# Reading a nanobody's interface with a Rhodospirillales toxin

The target is a toxin from Rhodospirillales, or possibly one domain of it.

Target sequence: MDGIAEYIARDNPSRGFSFVAEIQGTLHLLAENPLAGRDRSEIKEGLRSFPHGNYVVFYRPLPDGIVVLRVIHGSRDHKRMF

Its site combines a helical face running from Phe17 to Glu32, strand residues Phe50, Pro51 and His52, and loop residues Asn33, Ala36, Arg38 and Gly53. The binder is a nanobody, numbered sequentially along its chain, with three variable loops, CDR1 to CDR3, on a supporting framework.

Starting design: QVQLVESGGGLAQAGGSLRLSCAASGRTSLIYIVAWFRQPPGKEREFVAAGFWSDGSTYYADSVKGRFTISRDNAKNTVYLQMNSLKPEDTAVYYCAAWARVSPGSLKFYSYWGQGTQVTVSS

Backbone model:
């Protein structure tokens, strides 16, 4: 299991691989548009977030894409997870 | 394999409304996300709103939240951006973009972009 899929599965153990596949479209959008997400530097410098359904993708822009840090349900306290 | 055509741009007064349309054709069953971006004069293109095909959820940039609404007409394969309470800073070329699966069952996506439609809001 690759790093991005592992992050999603680790953060969302009750969700199967179909959930991972659904998020791939959102990740592609973000890789092409790294600044589309909301600036979340109040949580951690360089952090941005973008929703996917009831979940939030947390990531950091790179010169040639993004790195996904967490995919967390929107009702969770996100500050304590960074 | 997916074509996007924007329409509905034009001139509006501050406080007014416009509705943009994004008509999708081709292999539209493969579309997963449709989003609106805009490029204000002399600025970089910026995110405006996104709609997700799978569950109908939406997301908005903070600058437009509460004023703009993204919606979809499933029968027409058309996505709309309803723009209310327009401000001069909403002046931009508005682009529709879609992320569609490469093929049924694929985990890979292609992005497709329309040519843009001009929105001008006068004070």
């Amino acid at each position: 299991m690759d790093g991005i899929a592992e992050y999603i599965a680790r953060d969302n153990p009750s969700r199967g691989f179909s959930f991972v596949a659904e998020i791939q479209g959102t990740l592609h959008l973000l890789a092409e548009n790294p600044l589309a997400g909301r600036d979340r530097s109040e949580i951690k410098e360089g952090l941005r977030s973008f929703p996917h359904g009831n979940y939030v993708v947390f990531y950091r822009p790179l010169p040639d894409g993004i790195v996904v840090l967490r995919v967390i349900h929107g009702s969770r306290d996100h500050k304590r997870m960074f | 394999q997916v074509q996007l055509v924007e329409s509905g741009g034009g001139l509006a007064q501050a406080g007014g409304s416009l509705r943009l349309s994004c008509a999708a054709s081709g292999r539209t069953s493969l579309i997963y996300i449709v989003a609106w971006f805009r490029q204000p004069p002399g600025k970089e293109r910026e995110f405006v709103a996104a709609g997700f095909w799978s569950d109908g959820s939406t997301y908005y940039a903070d600058s437009v939240k509460g004023r703009f609404t993204i919606s979809r007409d499933n029968a027409k394969n058309t996505v709309y951006l309803q723009m209310n309470s327009l401000k001069p800073e909403d002046t931009a070329v508005y682009y529709c973009a879609a992320w569609a699966r490469v093929s049924p069952g694929s985990l890979k996506f292609y992005s497709y972009w329309g040519q843009g439609t001009q929105v001008t809001v006068s004070s």

Every structure and every effect on binding here is computed by a structure prediction model, not measured. Each trial edits the running best and is compared with it.

## CDR3 and its neighbours

Problem: What does Phe109Glu, in the binder's CDR3, do to predicted binding?

Solution: It is sharply reduced. Phe109 lies against the target's Gln24, Gly25 and His28, and its backbone hydrogen-bonds to His28. With glutamate, the model cannot place the binder reliably. Glycine leaves a flat patch on a helix, which probably suits a ring better than a carboxylate that prefers water.

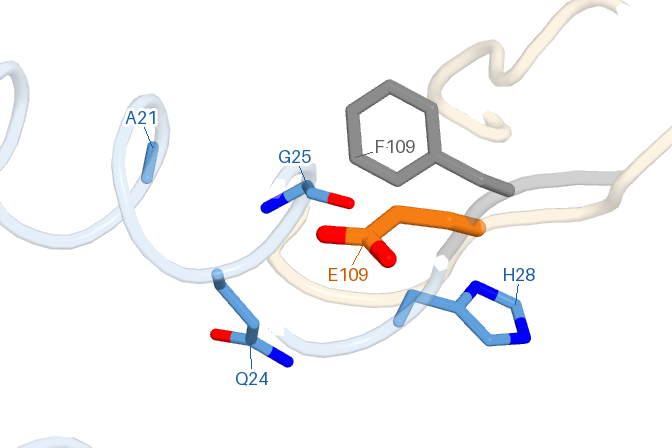
Phe109Glu overlaid on the earlier pose near target Gln24, Gly25 and His28, with the old side chain gray, the new one orange and target residues blue. In every panel, a dashed line is a polar contact in that particular model; the discussion ignores those that don't recur across predictions.

Problem: How does the binder fare with Tyr59Arg in CDR2 and Phe109Tyr in CDR3?

Solution: The pair is predicted to bind far worse. Tyr59 rests on the target's Arg38, Phe50 and Pro51, while Phe109 covers the helix. The variant has no dependable pose from which to read new contacts, and this trial alone cannot divide the blame.

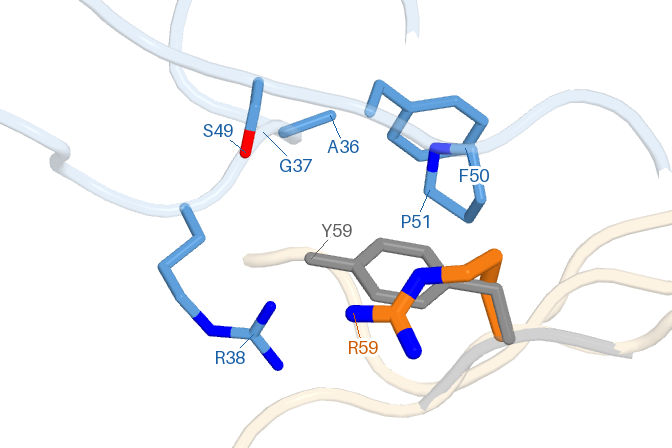
Tyr59Arg overlaid on the earlier pose near target Arg38, Phe50 and Pro51.

Problem: What follows from Ala35Tyr in the binder's CDR1 together with Ser111Asp in CDR3?

Solution: Binding is much less likely, by the model. Ala35 only grazes the target's Leu29, and Ser111 hydrogen-bonds to the target's Glu32. The new arrangement is uncertain. Tyrosine may not fit in alanine's space, and aspartate could repel Glu32; either might account for the loss.

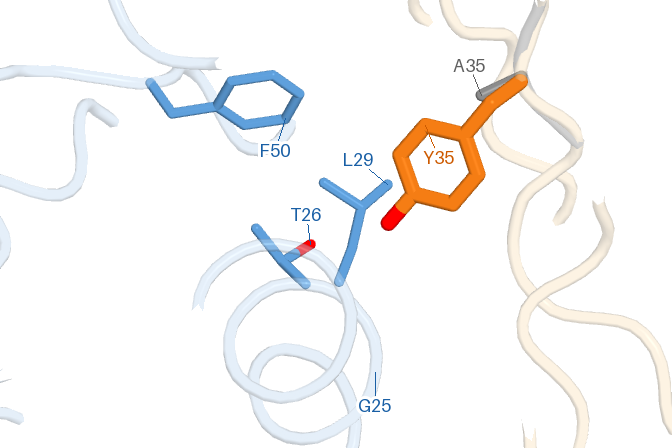
Ala35Tyr overlaid on the earlier pose near target Thr26, Leu29 and Phe50.

Problem: Where does Trp99Asp, in CDR3, leave the binder?

Solution: The edit is predicted to be severely damaging. Trp99 leans on the target's His28 and Leu29 and hydrogen-bonds to Glu32, whereas the aspartate variant finds no convincing placement. Tryptophan offers both a broad nonpolar face and a hydrogen-bond donor. Aspartate offers neither, and would likely put negative charge near Glu32.

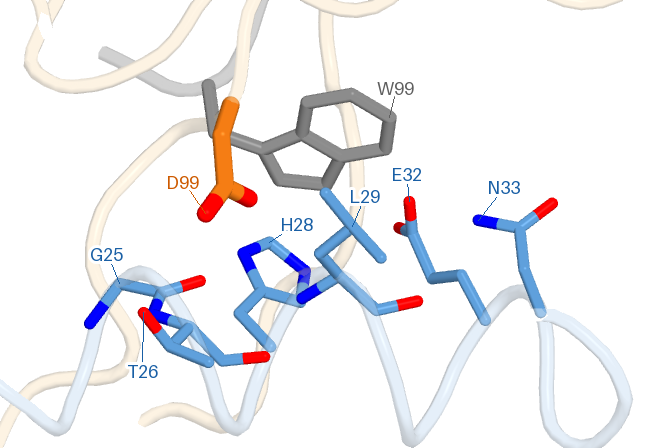
Trp99Asp overlaid on the earlier pose near target His28, Leu29 and Glu32.

## CDR1 and the loops beside it

Problem: How does the model judge Tyr32Ser, in the binder's CDR1?

Solution: Predicted binding is improved, and this becomes the running best. Tyr32 touches the target's Glu22, Gly25 and His52, with hydrogen bonds to His52 and the Glu22 backbone. Serine keeps no consistent contact, so the contacts do not explain the gain. Perhaps removing the ring lets the rest of the binder settle more comfortably. A residue can look busy in a model and still be dispensable.

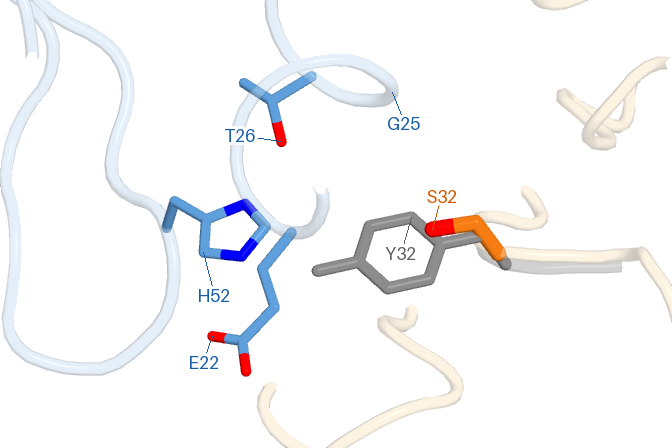
Tyr32Ser near target Glu22, Gly25 and His52.

Problem: What happens with Trp99Gly and Ser111Ala, both in the binder's CDR3?

Solution: Predicted binding falls steeply. Both original side chains hydrogen-bond to the target's Glu32, and Trp99 also covers His28 and Leu29. Neither replacement can do these jobs, and the pose becomes unreliable. The edits are not separated here, but since no charge is added, lost packing and hydrogen bonding seem enough to unsettle the interface.

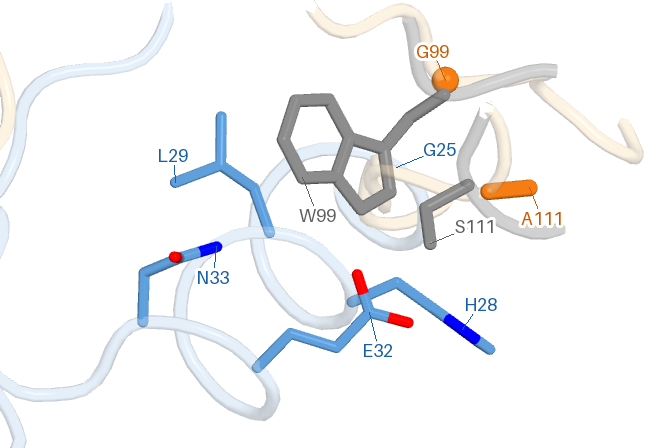
Trp99Gly and Ser111Ala overlaid on the earlier pose near target His28, Leu29 and Glu32.

Problem: What is the effect of Lys108Asn in the binder's CDR3?

Solution: Predicted binding is essentially unchanged, and the running best keeps lysine. Both side chains merely brush the target's His28, which suggests that the positive charge contributes little here.

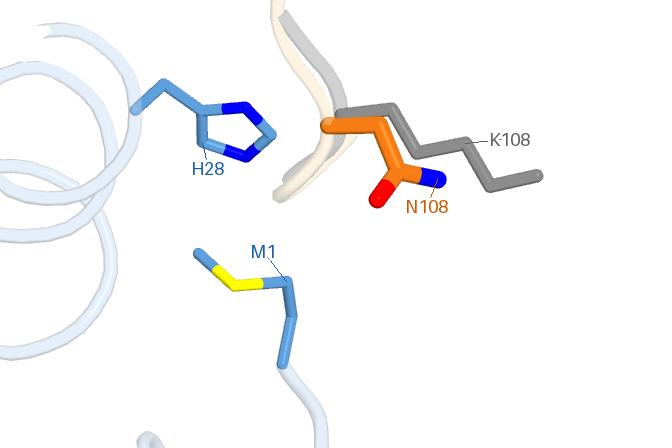
Lys108Asn near target Met1 and His28.

Problem: What comes of combining Ile33Val in the binder's CDR1 with Tyr59Gln in CDR2?

Solution: The variant is predicted to bind much worse. In the running best, Ile33 sits against the target's Gly25, Thr26 and Leu29, and Tyr59 against Phe50 and Pro51. The model cannot settle on a placement for the variant. Valine shortens one side chain and glutamine removes the other's ring, so packing may suffer on helix and strand alike, in unknown shares.

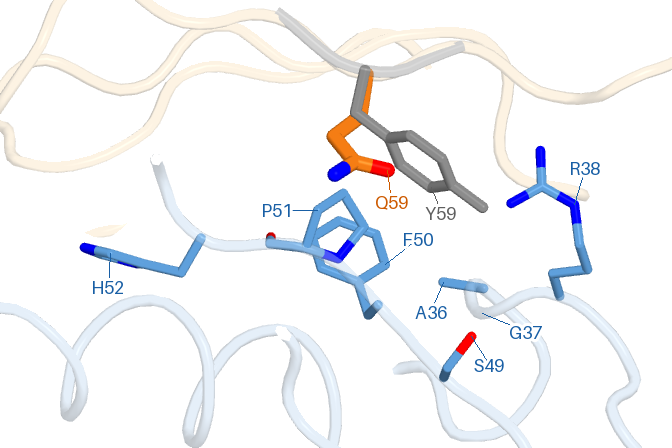
Tyr59Gln overlaid on the earlier pose near target Arg38, Phe50 and Pro51.

## Along the helix and across to His52

Problem: What does Phe109Tyr, in the binder's CDR3, do by itself?

Solution: It is predicted to be advantageous and is carried forward. The ring still covers the target's Gln24, Gly25 and His28. Tyr109 adds a hydrogen bond to the target's Ala21 backbone, and its own backbone bonds to His28, a link the running best lacked. Elsewhere, binder Leu107 gains target Gln24, while binder Ile33 loses target Leu29. The likely benefit is a hydroxyl that finds a partner without sacrificing the ring's packing.

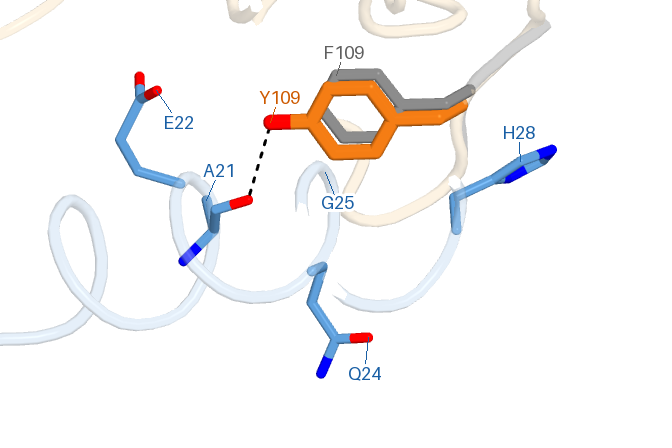
Phe109Tyr near target Ala21, Gln24, Gly25 and His28.

Problem: How do Asp55Ile in the binder's CDR2 and Arg101Gln in CDR3 perform together?

Solution: Binding is more likely, by the model, and both edits join the running best. Asp55 only skims the target's Gly53, whereas Ile55 rests against the target's His52. Arg101 lightly touches the target's Ala21 and Glu22, and Gln101 only Ala21. In the binder's framework, Trp113 now meets target Asn33, and Lys65 no longer sits near the like-charged target Arg38. Nonpolar packing on His52 is a plausible contributor, but neither edit can take sole credit.

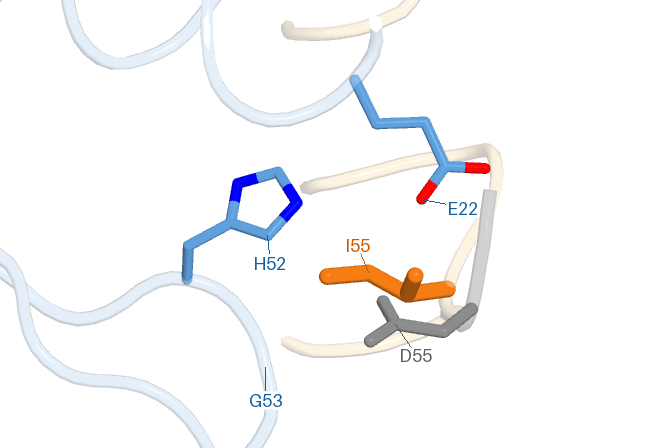
Asp55Ile near target Glu22, His52 and Gly53.

Problem: What results from Ile55Ser in the binder's CDR2 plus Tyr109Phe in CDR3?

Solution: Predicted binding is reduced. Serine gives up isoleucine's contact with the target's His52. Phenylalanine stays on the helix but loses the hydrogen bond to the target's Ala21 backbone. Binder Ile33 regains target Leu29, while binder Trp113 loses target Asn33. The result agrees with the earlier preference for tyrosine, so it cannot establish how much Ile55 matters.

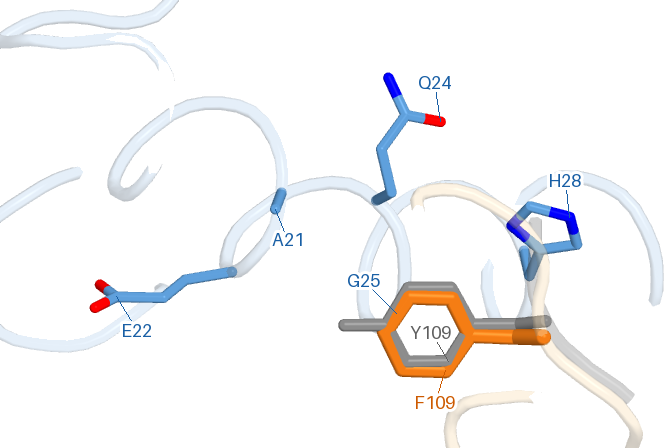
Tyr109Phe near target Ala21, Gln24, Gly25 and His28.

Problem: How does the binder respond to Leu107Tyr in CDR3?

Solution: The edit is predicted to be tolerated, with no real gain, so leucine stays. Leu107 touches the target's Phe17, Val20, Ala21 and Gln24, and tyrosine keeps all but Phe17. This end of the helix seems to accept either an aliphatic or an aromatic surface.

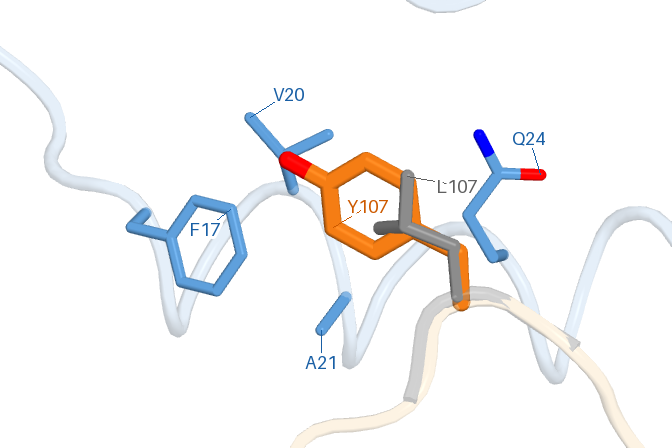
Leu107Tyr near target Phe17, Val20, Ala21 and Gln24.

Problem: What does the model make of Tyr109Pro in the binder's CDR3?

Solution: Predicted binding is greatly reduced. Tyr109 spans the target's Gln24, Gly25 and His28 and bonds to the Ala21 backbone; with proline, no trustworthy pose emerges. Proline lacks the aromatic face and hydroxyl, and may also distort the loop. Taken with the glutamate result, this suggests that the position needs an aromatic ring.

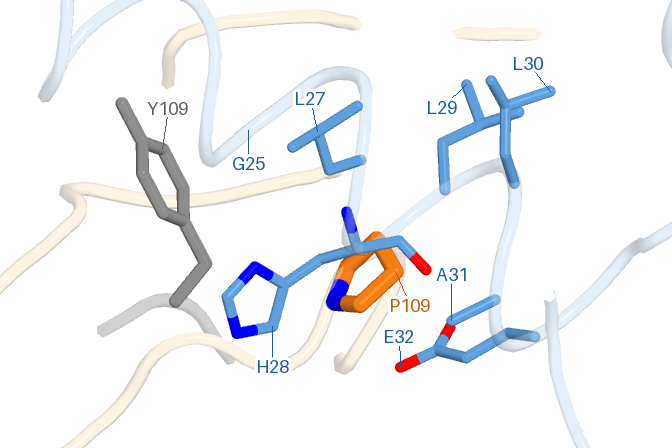
Tyr109Pro overlaid on the earlier pose near target Gly25, His28 and Leu29.

## CDR2 and the strand

Problem: What changes with Phe52Val in the binder's CDR2?

Solution: The design is predicted to bind worse. Binder Phe52 meets the ring of target Phe50, while valine makes only glancing contact with the target's Thr26 and His52. The binder's framework also lets go of target Asn33, losing the Arg45 hydrogen bond and the Trp113 contact. Valine is hydrophobic but probably too short, and the effect appears to spread beyond its own position.

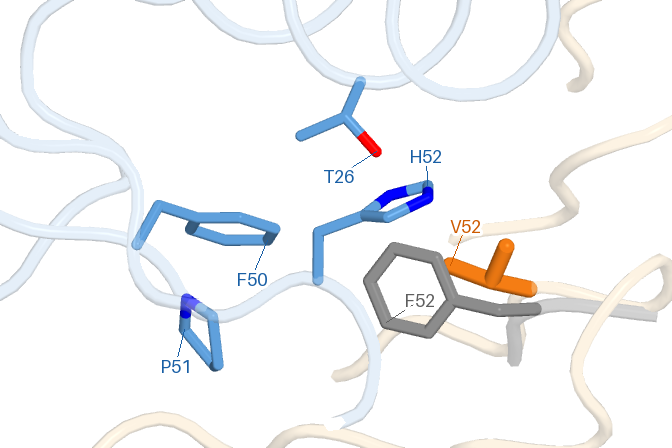
Binder Phe52Val near target Thr26, Phe50 and His52.

Problem: How does Tyr59Arg, in the binder's CDR2, fare alone?

Solution: Binding is less likely, by the model. Tyr59 lies on the target's Phe50 and Pro51. Arginine retains Pro51, loses Phe50 and brings positive charge close to the target's Arg38, so poorer packing and repulsion may both contribute. It is thus the likelier culprit in its earlier pairing with Phe109Tyr, although the surrounding sequence has since changed.

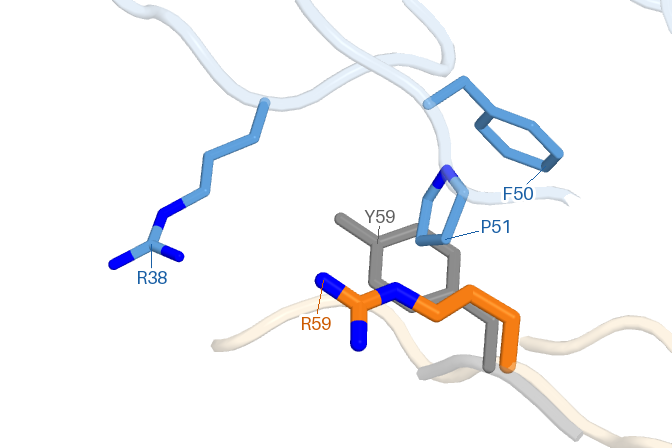
Tyr59Arg near target Arg38, Phe50 and Pro51.

Problem: What is the outcome of Ser57Gly in the binder's CDR2 with Ser111Val in CDR3?

Solution: Together they are predicted to be strongly damaging. Glycine loses serine's faint contact with the target's Gly53. Valine touches the target's His28 but cannot keep serine's hydrogen bond to Glu32. Binder Trp99 switches its own hydrogen bond from Glu32 to His28, and binder Trp113 leaves target Asn33. Depriving Glu32 of these partners is a plausible cause, though a looser CDR2 with glycine cannot be excluded.

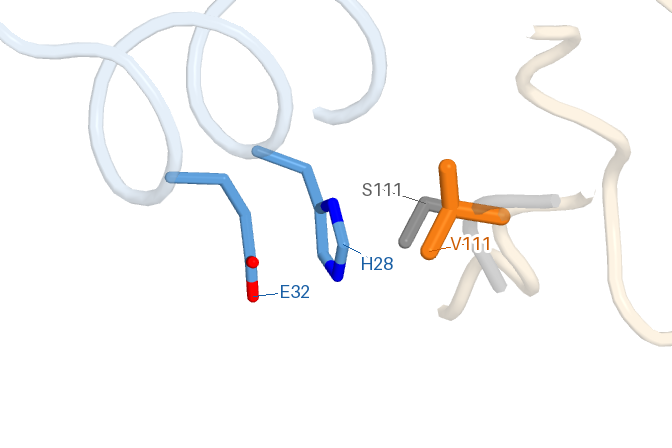
Ser111Val near target His28 and Glu32.

## What this target wants

The overall best carries Tyr32Ser, Asp55Ile, Arg101Gln and Phe109Tyr. It is predicted to bind far better than the starting design, and the model is confident of its interface.

Final design: QVQLVESGGGLAQAGGSLRLSCAASGRTSLISIVAWFRQPPGKEREFVAAGFWSIGSTYYADSVKGRFTISRDNAKNTVYLQMNSLKPEDTAVYYCAAWAQVSPGSLKYYSYWGQGTQVTVSS

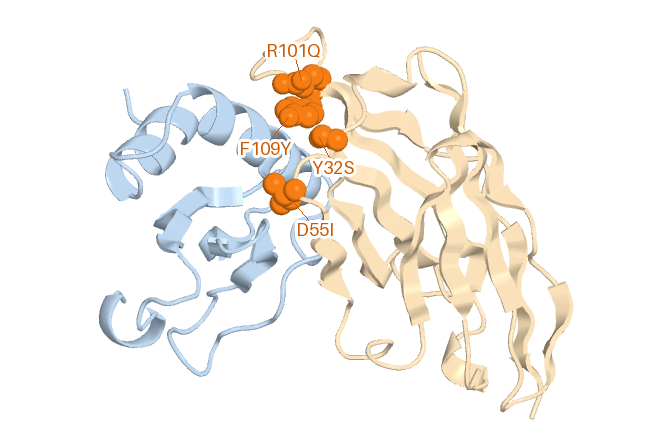
The whole final complex, with the target pale blue, the binder pale orange and side chains that differ from the start as orange spheres.

On the target's helix, the predictions favor an aromatic ring at binder position 109, preferably tyrosine, which also bonds to the Ala21 backbone. They favor tryptophan at 99, covering target His28 and Leu29 and bonding to Glu32. Binder Ser111 shares that glutamate and looks worth keeping, though it is only ever changed alongside another edit. The same caution applies to binder Ile33, against target Gly25 and Thr26. Binder position 107 accepts leucine or tyrosine, and 108 lysine or asparagine.

On the strand, the predictions favor the binder's aromatic Phe52 and Tyr59 against target Phe50. Binder Ile55, on target His52, is favored in combination with Gln101. The framework contacts are untested by edits: binder Phe37, Arg45 and Trp113 gather around target Asn33, Phe47 meets target Ala36 and Phe50, and Asp62 forms a salt bridge with target Arg38.

The predictions argue against acidic residues at binder positions 99 and 109, proline at 109, valine at 52, positive charge beside the target's Arg38, and leaving its Glu32 without hydrogen-bond donors. They also prefer a small serine to tyrosine at binder position 32, even though tyrosine touches more of the target.